# Mutating a minibinder against a Colwelliaceae outer membrane beta-barrel

The surface covered by this 63-residue minibinder was a largely hydrophobic stretch of barrel strands, edged by acidic side chains and adjoined by a helix near the N-terminus. It belonged to an outer membrane beta-barrel protein from Colwelliaceae. All structures and binding outcomes described here were computed, not measured.

Target sequence: MLNIKVATLTSLLLTSFVVFAEQPSNSEDNSTQVALDKQWQVGIGTYALVLEPDDSDYDEDEFTGYNLSLTYGATDNVAIKASYYDTEHDDFSQLELSGCELQLLAGTGLASTGFKIYGSFGFYSESMEYDDIDEDFSGAQLGGGIGYNWEQVALDFTLSLRTTSDYEDFAEIDDISAATSSLNIAYRF

Starting binder sequence: DELEEKFFDFLEKNPDQKEPLLAIYLVFKKLIDYFDDGGSSLGKFVKKQMKFFFKFIAILNSQ

Backbone model:
């Protein structure tokens, strides 16, 4: 089952929350404080959305395309990410999904050079277009990411699981799993 | 193949980045195996993402 596999991997990626929660919250040392330089990242990348009914009698739907993202690292451990994606169904290119995401990132390495790993929680708002039919879907998503920040560029790989009640209502199917994945390259400034 | 060889060549030239970038590579490999075992189409997508990762490293290596 896709949702079990993605939930398992998402849970492993959320290990960064445990590391983040164990970090001291005391910031009294002003002589060794890390300077937050290049707190912004603007990036583009791949995007996939997979919708899989739990009932094996139904086929999964895969949408692929691209995303544009903007991330602000408030600290090395907390960031806010806004993104826009535009995808097409792999078999029916006239069936399009596009939308936006607003997510809180928590982890390590978000605003400094080197390795980064994080969990994510946020919301999506999405539109489906097919001929004269327009439908809107929204909900929450929970996921994680791993990446690397170079001096001027960054790379991120992400996986997320979405709430699905709007998808289930539209398709009139009781149990649908929804997962997303992306690989982004970003400019840091 | 050629991209993968260039990736490992970059790691040898940049030992301070080797362990984190190798960790990202191993994550790709593990995910591909995990999704392929379940027959998920995400496995094919992660393979494409790994190729883009290698292409990006090759660009860095050419500088």
């Amino acid at each position: 089952m896709l949702n079990i596999k993605v939930a398992t991997l998402t849970s492993l990626l959320l290990t960064s929350f445990v590391v983040f929660a164990e970090q001291p919250s005391n910031s009294e040392d002003n002589s060794t404080q890390v300077a937050l330089d290049k707190q912004w990242q603007v990036g583009i990348g791949t995007y996939a959305l997979v919708l899989e009914p739990d009932d094996s009698d139904y086929d999964e739907d895969e949408f692929t395309g691209y995303n544009l993202s903007l991330t602000y690292g408030a600290t090395d451990n907390v960031a806010i990410k806004a993104s826009y994606y535009d995808t097409e169904h792999d078999d029916f290119s006239q069936l399009e999904l596009s939308g936006c995401e607003l997510q809180l990132l928590a982890g390590t390495g978000l605003a400094s050079t080197g390795f980064k790993i994080y969990g994510s929680f946020g919301f999506y708002s999405e539109s489906m277009e097919y001929d004269d039919i327009d439908e809107d879907f929204s909900g929450a998503q929970l996921g994680g990411g791993i990446g690397y920040n170079w001096e001027q560029v960054a790379l991120d790989f992400t996986l997320s699981l979405r709430t699905t009640s709007d998808y289930e209502d539209f398709a009139e199917i009781d149990d649908i799993s929804a997962a997303t994945s992306s690989l982004n390259i970003a400019y840091r400034f | 193949d050629e991209l993968e060889e260039k990736f490992f060549d970059f790691l040898e030239k940049n030992p301070d980045q080797k362990e984190p970038l190798l960790a990202i590579y191993l994550v790709f490999k593990k995910l591909i195996d995990y999704f392929d075992d379940g027959g998920s189409s995400l496995g094919k997508f992660v393979k494409k993402q790994m190729k883009f990762f290698f292409k990006f490293i090759a660009i860095l290596n050419s500088q």

The binder's second helix ran from target Tyr148 and Trp150 past Ile146 and Phe157 to the N-terminal helix. Its third helix stretched from target Glu60 and Glu62 across Ser181 and Leu183 to Trp150. Every mutation was made in the binder, and each design was compared with the template, meaning the best design up to that point.

## Q17H and F45T

Binder Gln17 packed on target Tyr148 and hydrogen-bonded to Trp150, while binder Phe45 covered target Thr46, Tyr47, Ala48, Thr64 and Ser181. With Q17H and F45T, predicted binding deteriorated versus the template. The design could not be placed reliably on the target. Threonine may have been too small and polar to cover the strands, but the histidine could also have been responsible.

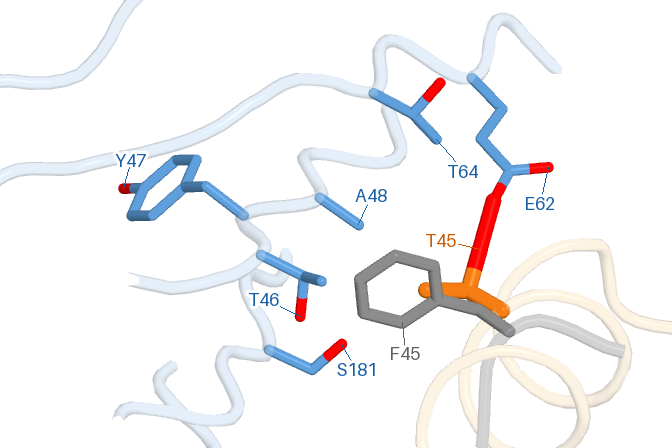
F45T near target Thr46, Tyr47, Ala48, Thr64 and Ser181, with the old side chain gray, the new one orange and target residues blue. Dashes in these pictures mark polar contacts in a single prediction; a bond that most other predictions lack is treated as absent in the text.

## L42V

Binder Leu42 rested against target Val50. With L42V, the binder appeared in the prediction to bind less tightly. No dependable binding arrangement emerged. Valine is shorter and less comfortable in a helix than leucine, so it may have cost both reach and local stability.

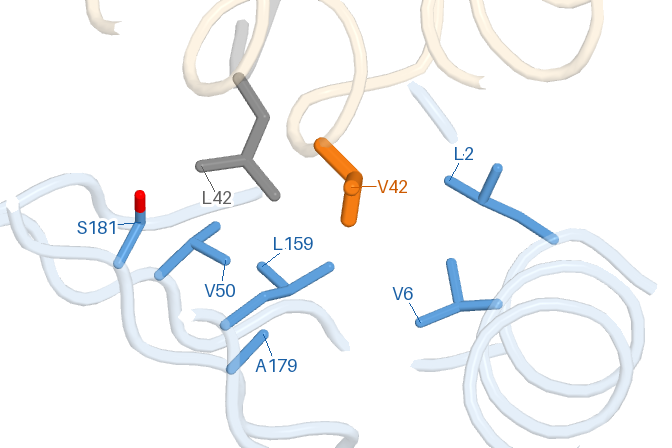
L42V with target Leu2, Val6, Val50 and Leu159.

## Y34M

Binder Tyr34 packed on Lys5 and Leu9 of the target helix and shared a backbone hydrogen bond with Lys5. Once Y34M was made, binding was expected to be poorer. The model left methionine's contacts uncertain. A flexible chain was plausibly a weak substitute for a flat ring lying along lysine's hydrocarbon stem.

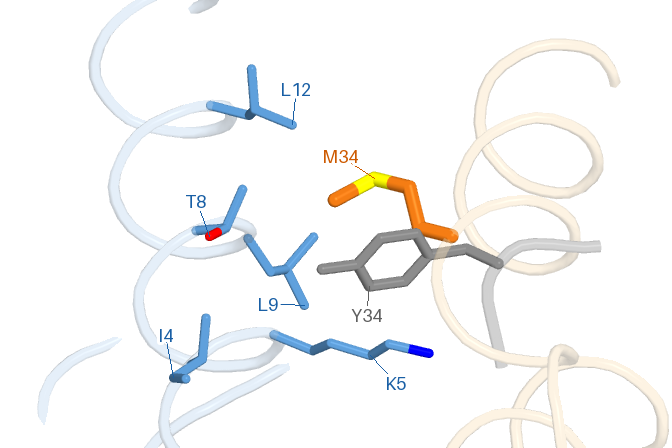
Y34M beside target Lys5, Thr8 and Leu9.

## F53Q and F56L

Binder Phe53 touched target Leu155, and binder Phe56 sat among target Trp150, Val153, Leu155 and Ile185. In the computational screen, F53Q with F56L was predicted to weaken binding. The complex was too uncertain to interpret. Removing both rings and adding a polar amide probably suited this oily patch poorly, though the two effects could not be separated.

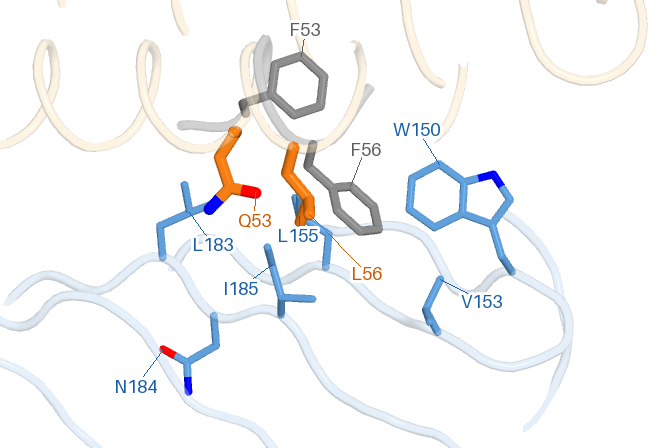
F53Q and F56L overlaid on the template's pose, with target Trp150, Val153, Leu155 and Ile185.

## P20E and L42A

Binder Pro20 lay against target Phe115 and Tyr148, and binder Leu42 against target Val50. P20E and L42A together lowered predicted binding. No convincing pose was found. Alanine shortened position 42 even more than valine had, and glutamate put a charge beside aromatic rings; either might have hurt.

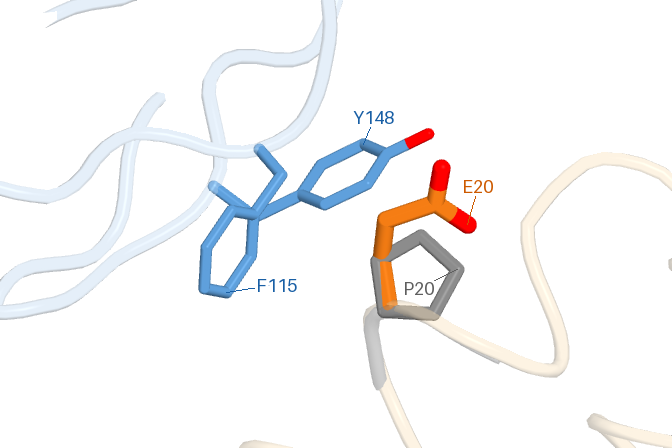
P20E overlaid on the template's pose, beside target Phe115 and Tyr148.

## L21V and Y34E

Binder Leu21 packed on target Tyr148 and Trp150, while binder Tyr34 held target Lys5 and Leu9. With L21V and Y34E, the modelled binder appeared to hold the target less tightly. Its position was unresolved, so there was no evidence that glutamate paired with the lysine. Losing the ring again seemed a likely cause, although the shorter valine may have contributed.

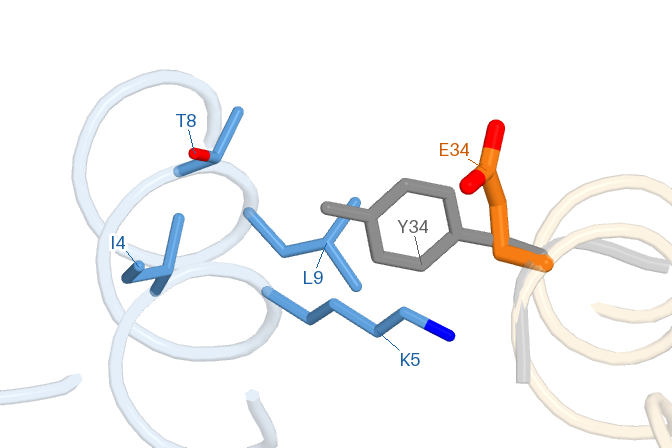
Y34E overlaid on the template's pose, beside target Lys5 and Leu9.

## F56W

Binder Phe56 contacted target Trp150, Val153, Leu155 and Ile185. With F56W in place, predicted binding was poorer. The model did not settle on a trustworthy complex. Tryptophan kept the aromatic character, which suggested that the shape of the side chain mattered here too.

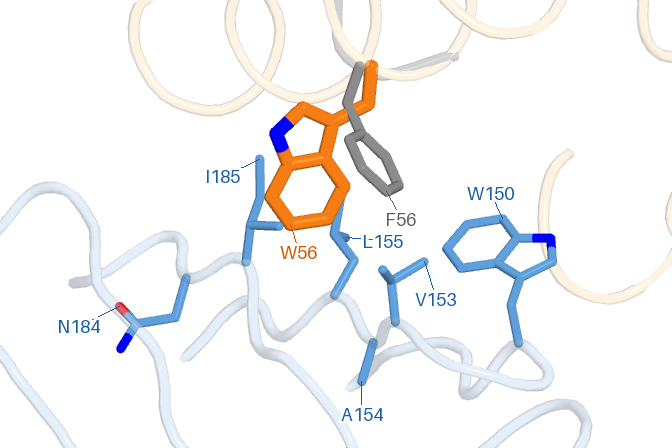
F56W overlaid on the template's pose, with target Trp150, Val153, Leu155 and Ile185.

## L31I and F56A

Binder Leu31 bridged target Leu9, Phe157 and Leu159, and binder Phe56 occupied the patch beside target Trp150. The screen predicted that L31I with F56A weakened binding. New contacts could not be assigned. Alanine removed nearly all of the phenylalanine side chain, and isoleucine moved a branch closer to the backbone, so either could have spoiled the packing.

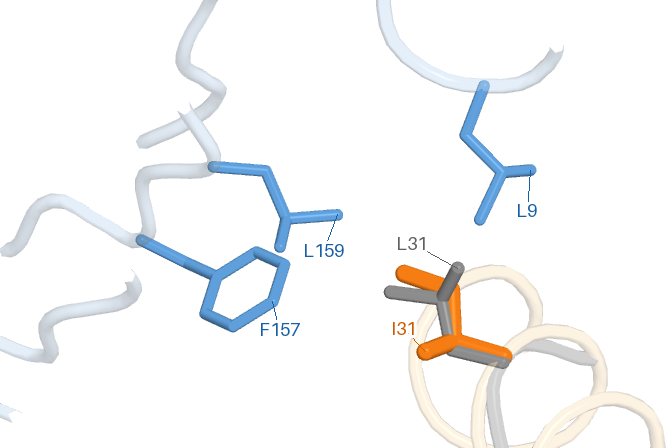
L31I overlaid on the template's pose, with target Leu9, Phe157 and Leu159.

## I24L

Binder Ile24 lay over target Ile146 and Gly147. After I24L, computed binding fell below the template's. The docking was unreliable, and the contacts offered no explanation. Since the two residues are isomers, this template may simply have been sensitive to small changes in shape.

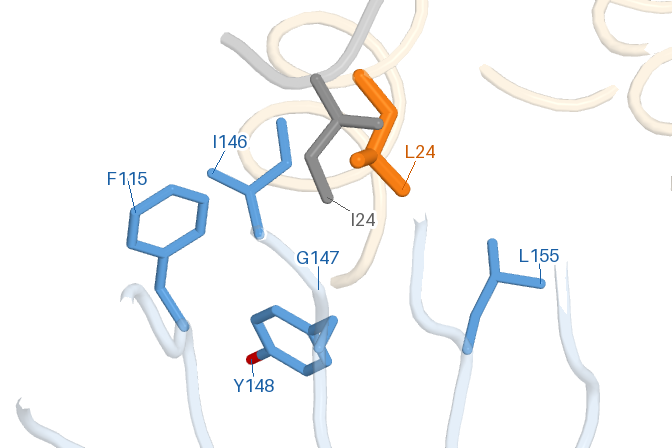
I24L near target Ile146, Gly147 and Leu155.

## F28V

Binder Phe28 packed on target Phe157. With F28V, the binder was predicted to bind less tightly. It had no well-defined position on the barrel. Valine probably could not reach far enough to replace the contact between the rings.

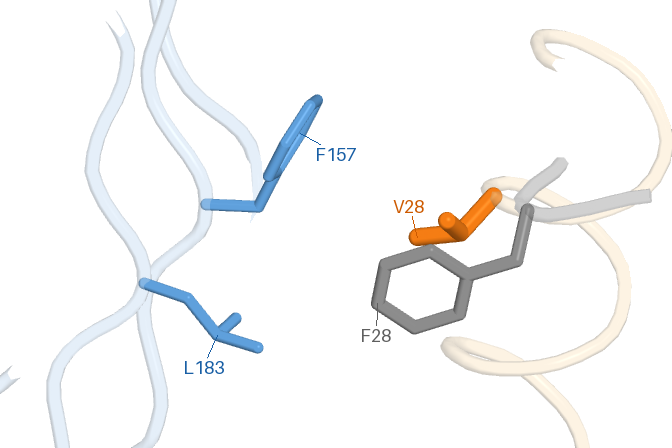
F28V with target Phe157 and Leu183.

## K30Y

Binder Lys30 made no consistent contact with the target. Once K30Y was made, binding was expected to be far better, and this design became the template. Tyr30 made no lasting contact either, so the interface did not explain the gain. An indirect effect, perhaps on how the binder's own helices packed, was possible.

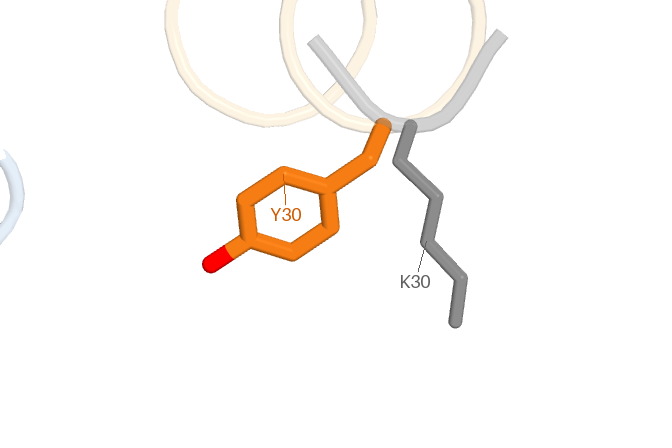
K30Y, with no target residue close enough to be drawn.

## V27M and L60Q

In the new template, binder Val27 touched target Phe157 and binder Leu60 touched target Trp150. In the screen, V27M with L60Q was predicted to weaken binding greatly, and neither was kept. No credible pose remained. Methionine may have been too long for its site, or glutamine too polar to replace leucine against tryptophan.

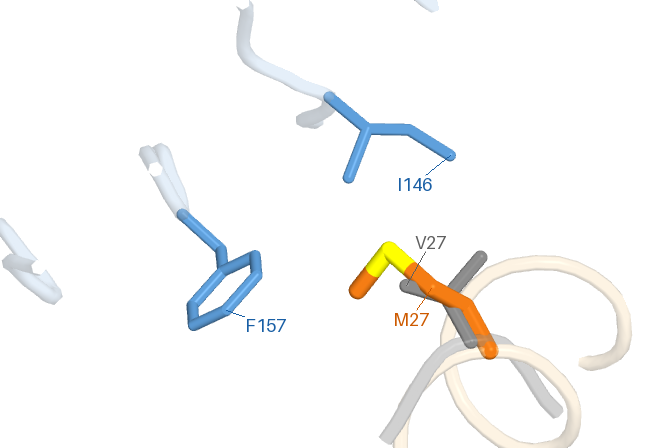
V27M near target Ile146 and Phe157.

## A23F

Binder Ala23 only grazed target Phe115. A23F improved predicted binding over the template and was carried forward alongside K30Y. The new ring packed against target Phe115. It probably buried hydrophobic surface that alanine's methyl group had left exposed, a common opportunity at the edge of an interface.

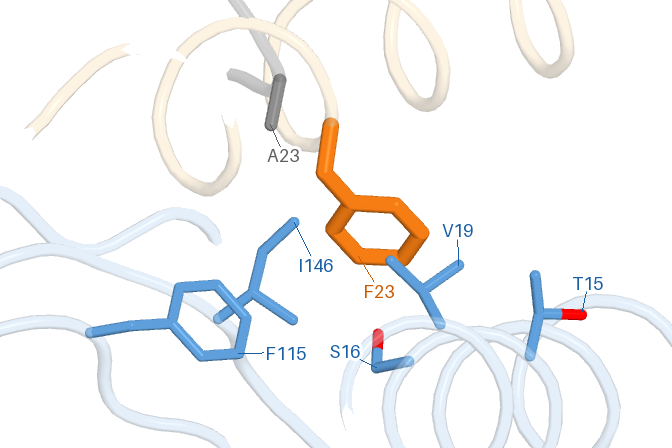
A23F with target Phe115 and Ile146.

## F45L and F52Y

Binder Phe45 still covered target Thr46, Tyr47, Ala48, Thr64 and Ser181, and binder Phe52 rested on target Leu183. With F45L and F52Y, the binder appeared in the prediction to bind more tightly, and both entered the template.

The pose shifted. Binder Leu45 packed on target Ala48, Leu49, Val50, Leu159, Ala179, Thr180 and Ser181, sharing a backbone hydrogen bond with Ser181. Binder Tyr52 took over target Thr46 and Thr64. Elsewhere, binder Pro20 exchanged target Phe115 for Trp150, binder Ile24 reached target Leu155, and binder Ser41 reached target Val50, while binder Gln17 and Leu21 left target Tyr148.

Leucine, larger and more hydrophobic than the threonine tried earlier, may have nestled among the small target side chains, while tyrosine may have suited the polar threonines. Neither mutation could be credited alone.

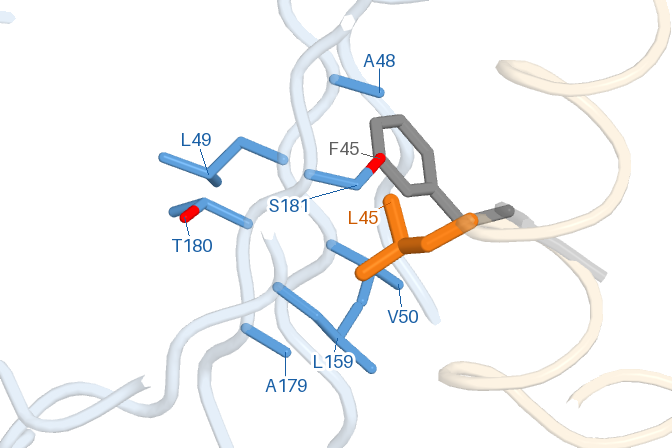
F45L with target Ala48, Val50, Leu159, Ala179 and Ser181, the old binder overlaid on the new pose.

## S40G

Binder Ser40, in a loop, just brushed target Leu2. With S40G, binding was expected to be comparable, and the template stayed as it was. Glycine made no stable contact. Binder Leu42 picked up target Leu2, but binder Tyr52 lost target Thr64 and binder Phe53 lost target Leu183. The serine side chain apparently contributed little.

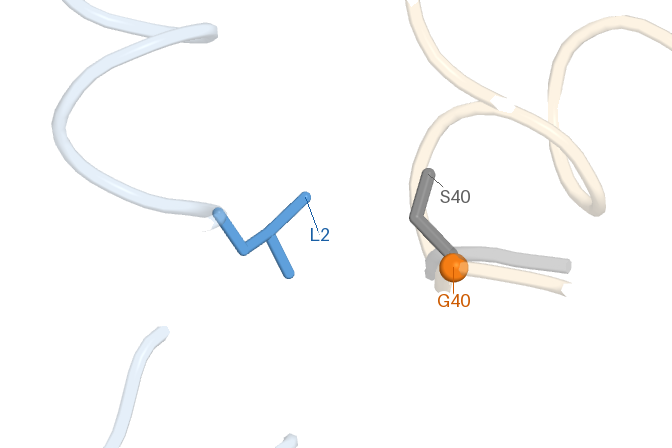
S40G beside target Leu2.

## Q17M and I24L

Binder Gln17 packed on and hydrogen-bonded to target Trp150, while binder Ile24 touched target Ile146 and Leu155. The screen predicted that Q17M with I24L left binding about unchanged, so neither was adopted.

Binder Leu24 added target Phe157 to its contacts, but Met17 only skimmed target Trp150, without the hydrogen bond. Binder Leu21 also lost target Trp150, the salt bridge from binder Lys44 to target Glu62 disappeared, and so did binder Leu45's backbone hydrogen bond to target Ser181. Gains and losses may have cancelled. I24L alone had lowered predicted binding earlier, so its effect seemed to depend on the pose or the accompanying mutations.

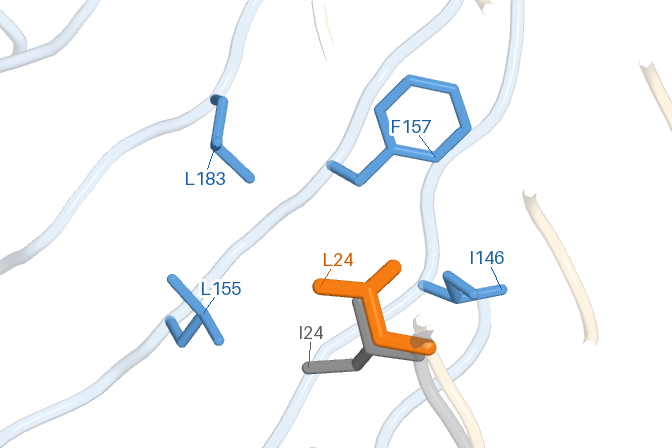
I24L with target Ile146, Leu155 and Phe157.

## I24F and V27T

Binder Ile24 contacted target Ile146 and Leu155, and binder Val27 now touched target Ile146. I24F and V27T together improved predicted binding, and both were kept.

Binder Phe24 spread across target Ile146, Gly147, Leu155, Asp156 and Phe157. Thr27, similar in shape to valine, stayed on target Ile146, while binder Leu21 lost target Trp150. Glycine has no side chain, so target Gly147 may have left room for a broad ring to lie against the sheet. That was a plausible source of the gain, although threonine's share was not tested separately.

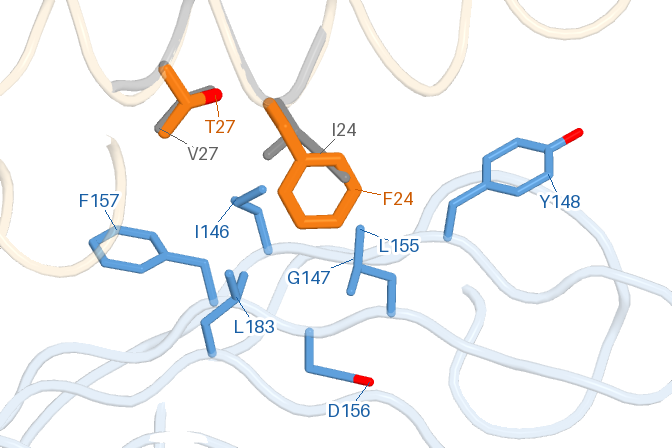
I24F and V27T with target Ile146, Gly147, Leu155, Asp156 and Phe157.

## What the target wants from a binder

The best design overall carried A23F, I24F, V27T, K30Y, F45L and F52Y. Its interface was modelled with confidence, and its predicted binding was far better than that of the starting design.

Final binder sequence: DELEEKFFDFLEKNPDQKEPLLFFYLTFKYLIDYFDDGGSSLGKLVKKQMKYFFKFIAILNSQ

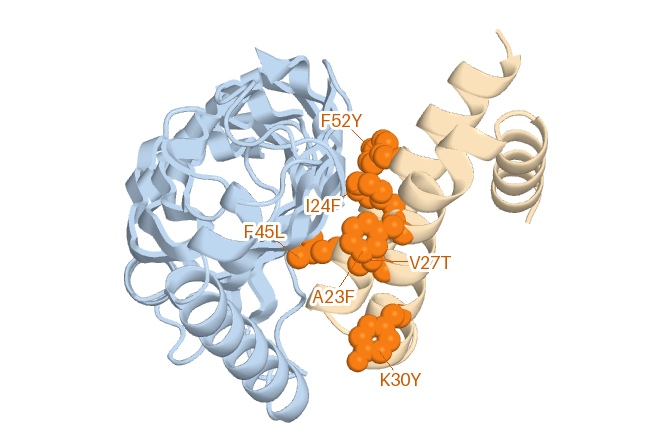
The whole final complex, with the target pale blue, the binder pale orange and side chains that differ from the start as orange spheres.

The predictions favored broad hydrophobic coverage of the barrel. On the binder's second helix, that meant phenylalanines at 23, 24 and 28 over target Phe115, Ile146, Leu155 and Phe157, with compact threonine at 27. Binder Tyr34 and Phe35 supplied rings against the target helix around Lys5. Tyrosine was also favored at 30, despite making no steady contact.

On the third helix, the favored design had leucine at 42 against target Leu2, Leu159 and Leu161, and leucine at 45 between target Ala48 and Ser181. Binder Tyr52 covered target Thr46 and Thr64, and binder Phe53 covered target Leu155 and Leu183.

Polar binder residues met matching partners. Gln17 hydrogen-bonded to target Trp150, Gln49 to target Thr46 and Ser181, and Ser41 to target Glu52 and Glu60. Binder Lys44 and Lys48 formed salt bridges with the acidic edge of target Glu60, Glu62 and Asp90. These contacts came from the model, and none was tested by a single mutation.

The predictions argued against shrinking binder Phe28 or Leu42, removing the ring at 34, or replacing Phe56, although Phe56 was no longer among the final contacts. Those results all came from the starting template and may not transfer to the shifted pose. Designs that put glutamate or glutamine on hydrophobic patches also fared worse in the predictions, though always alongside another mutation.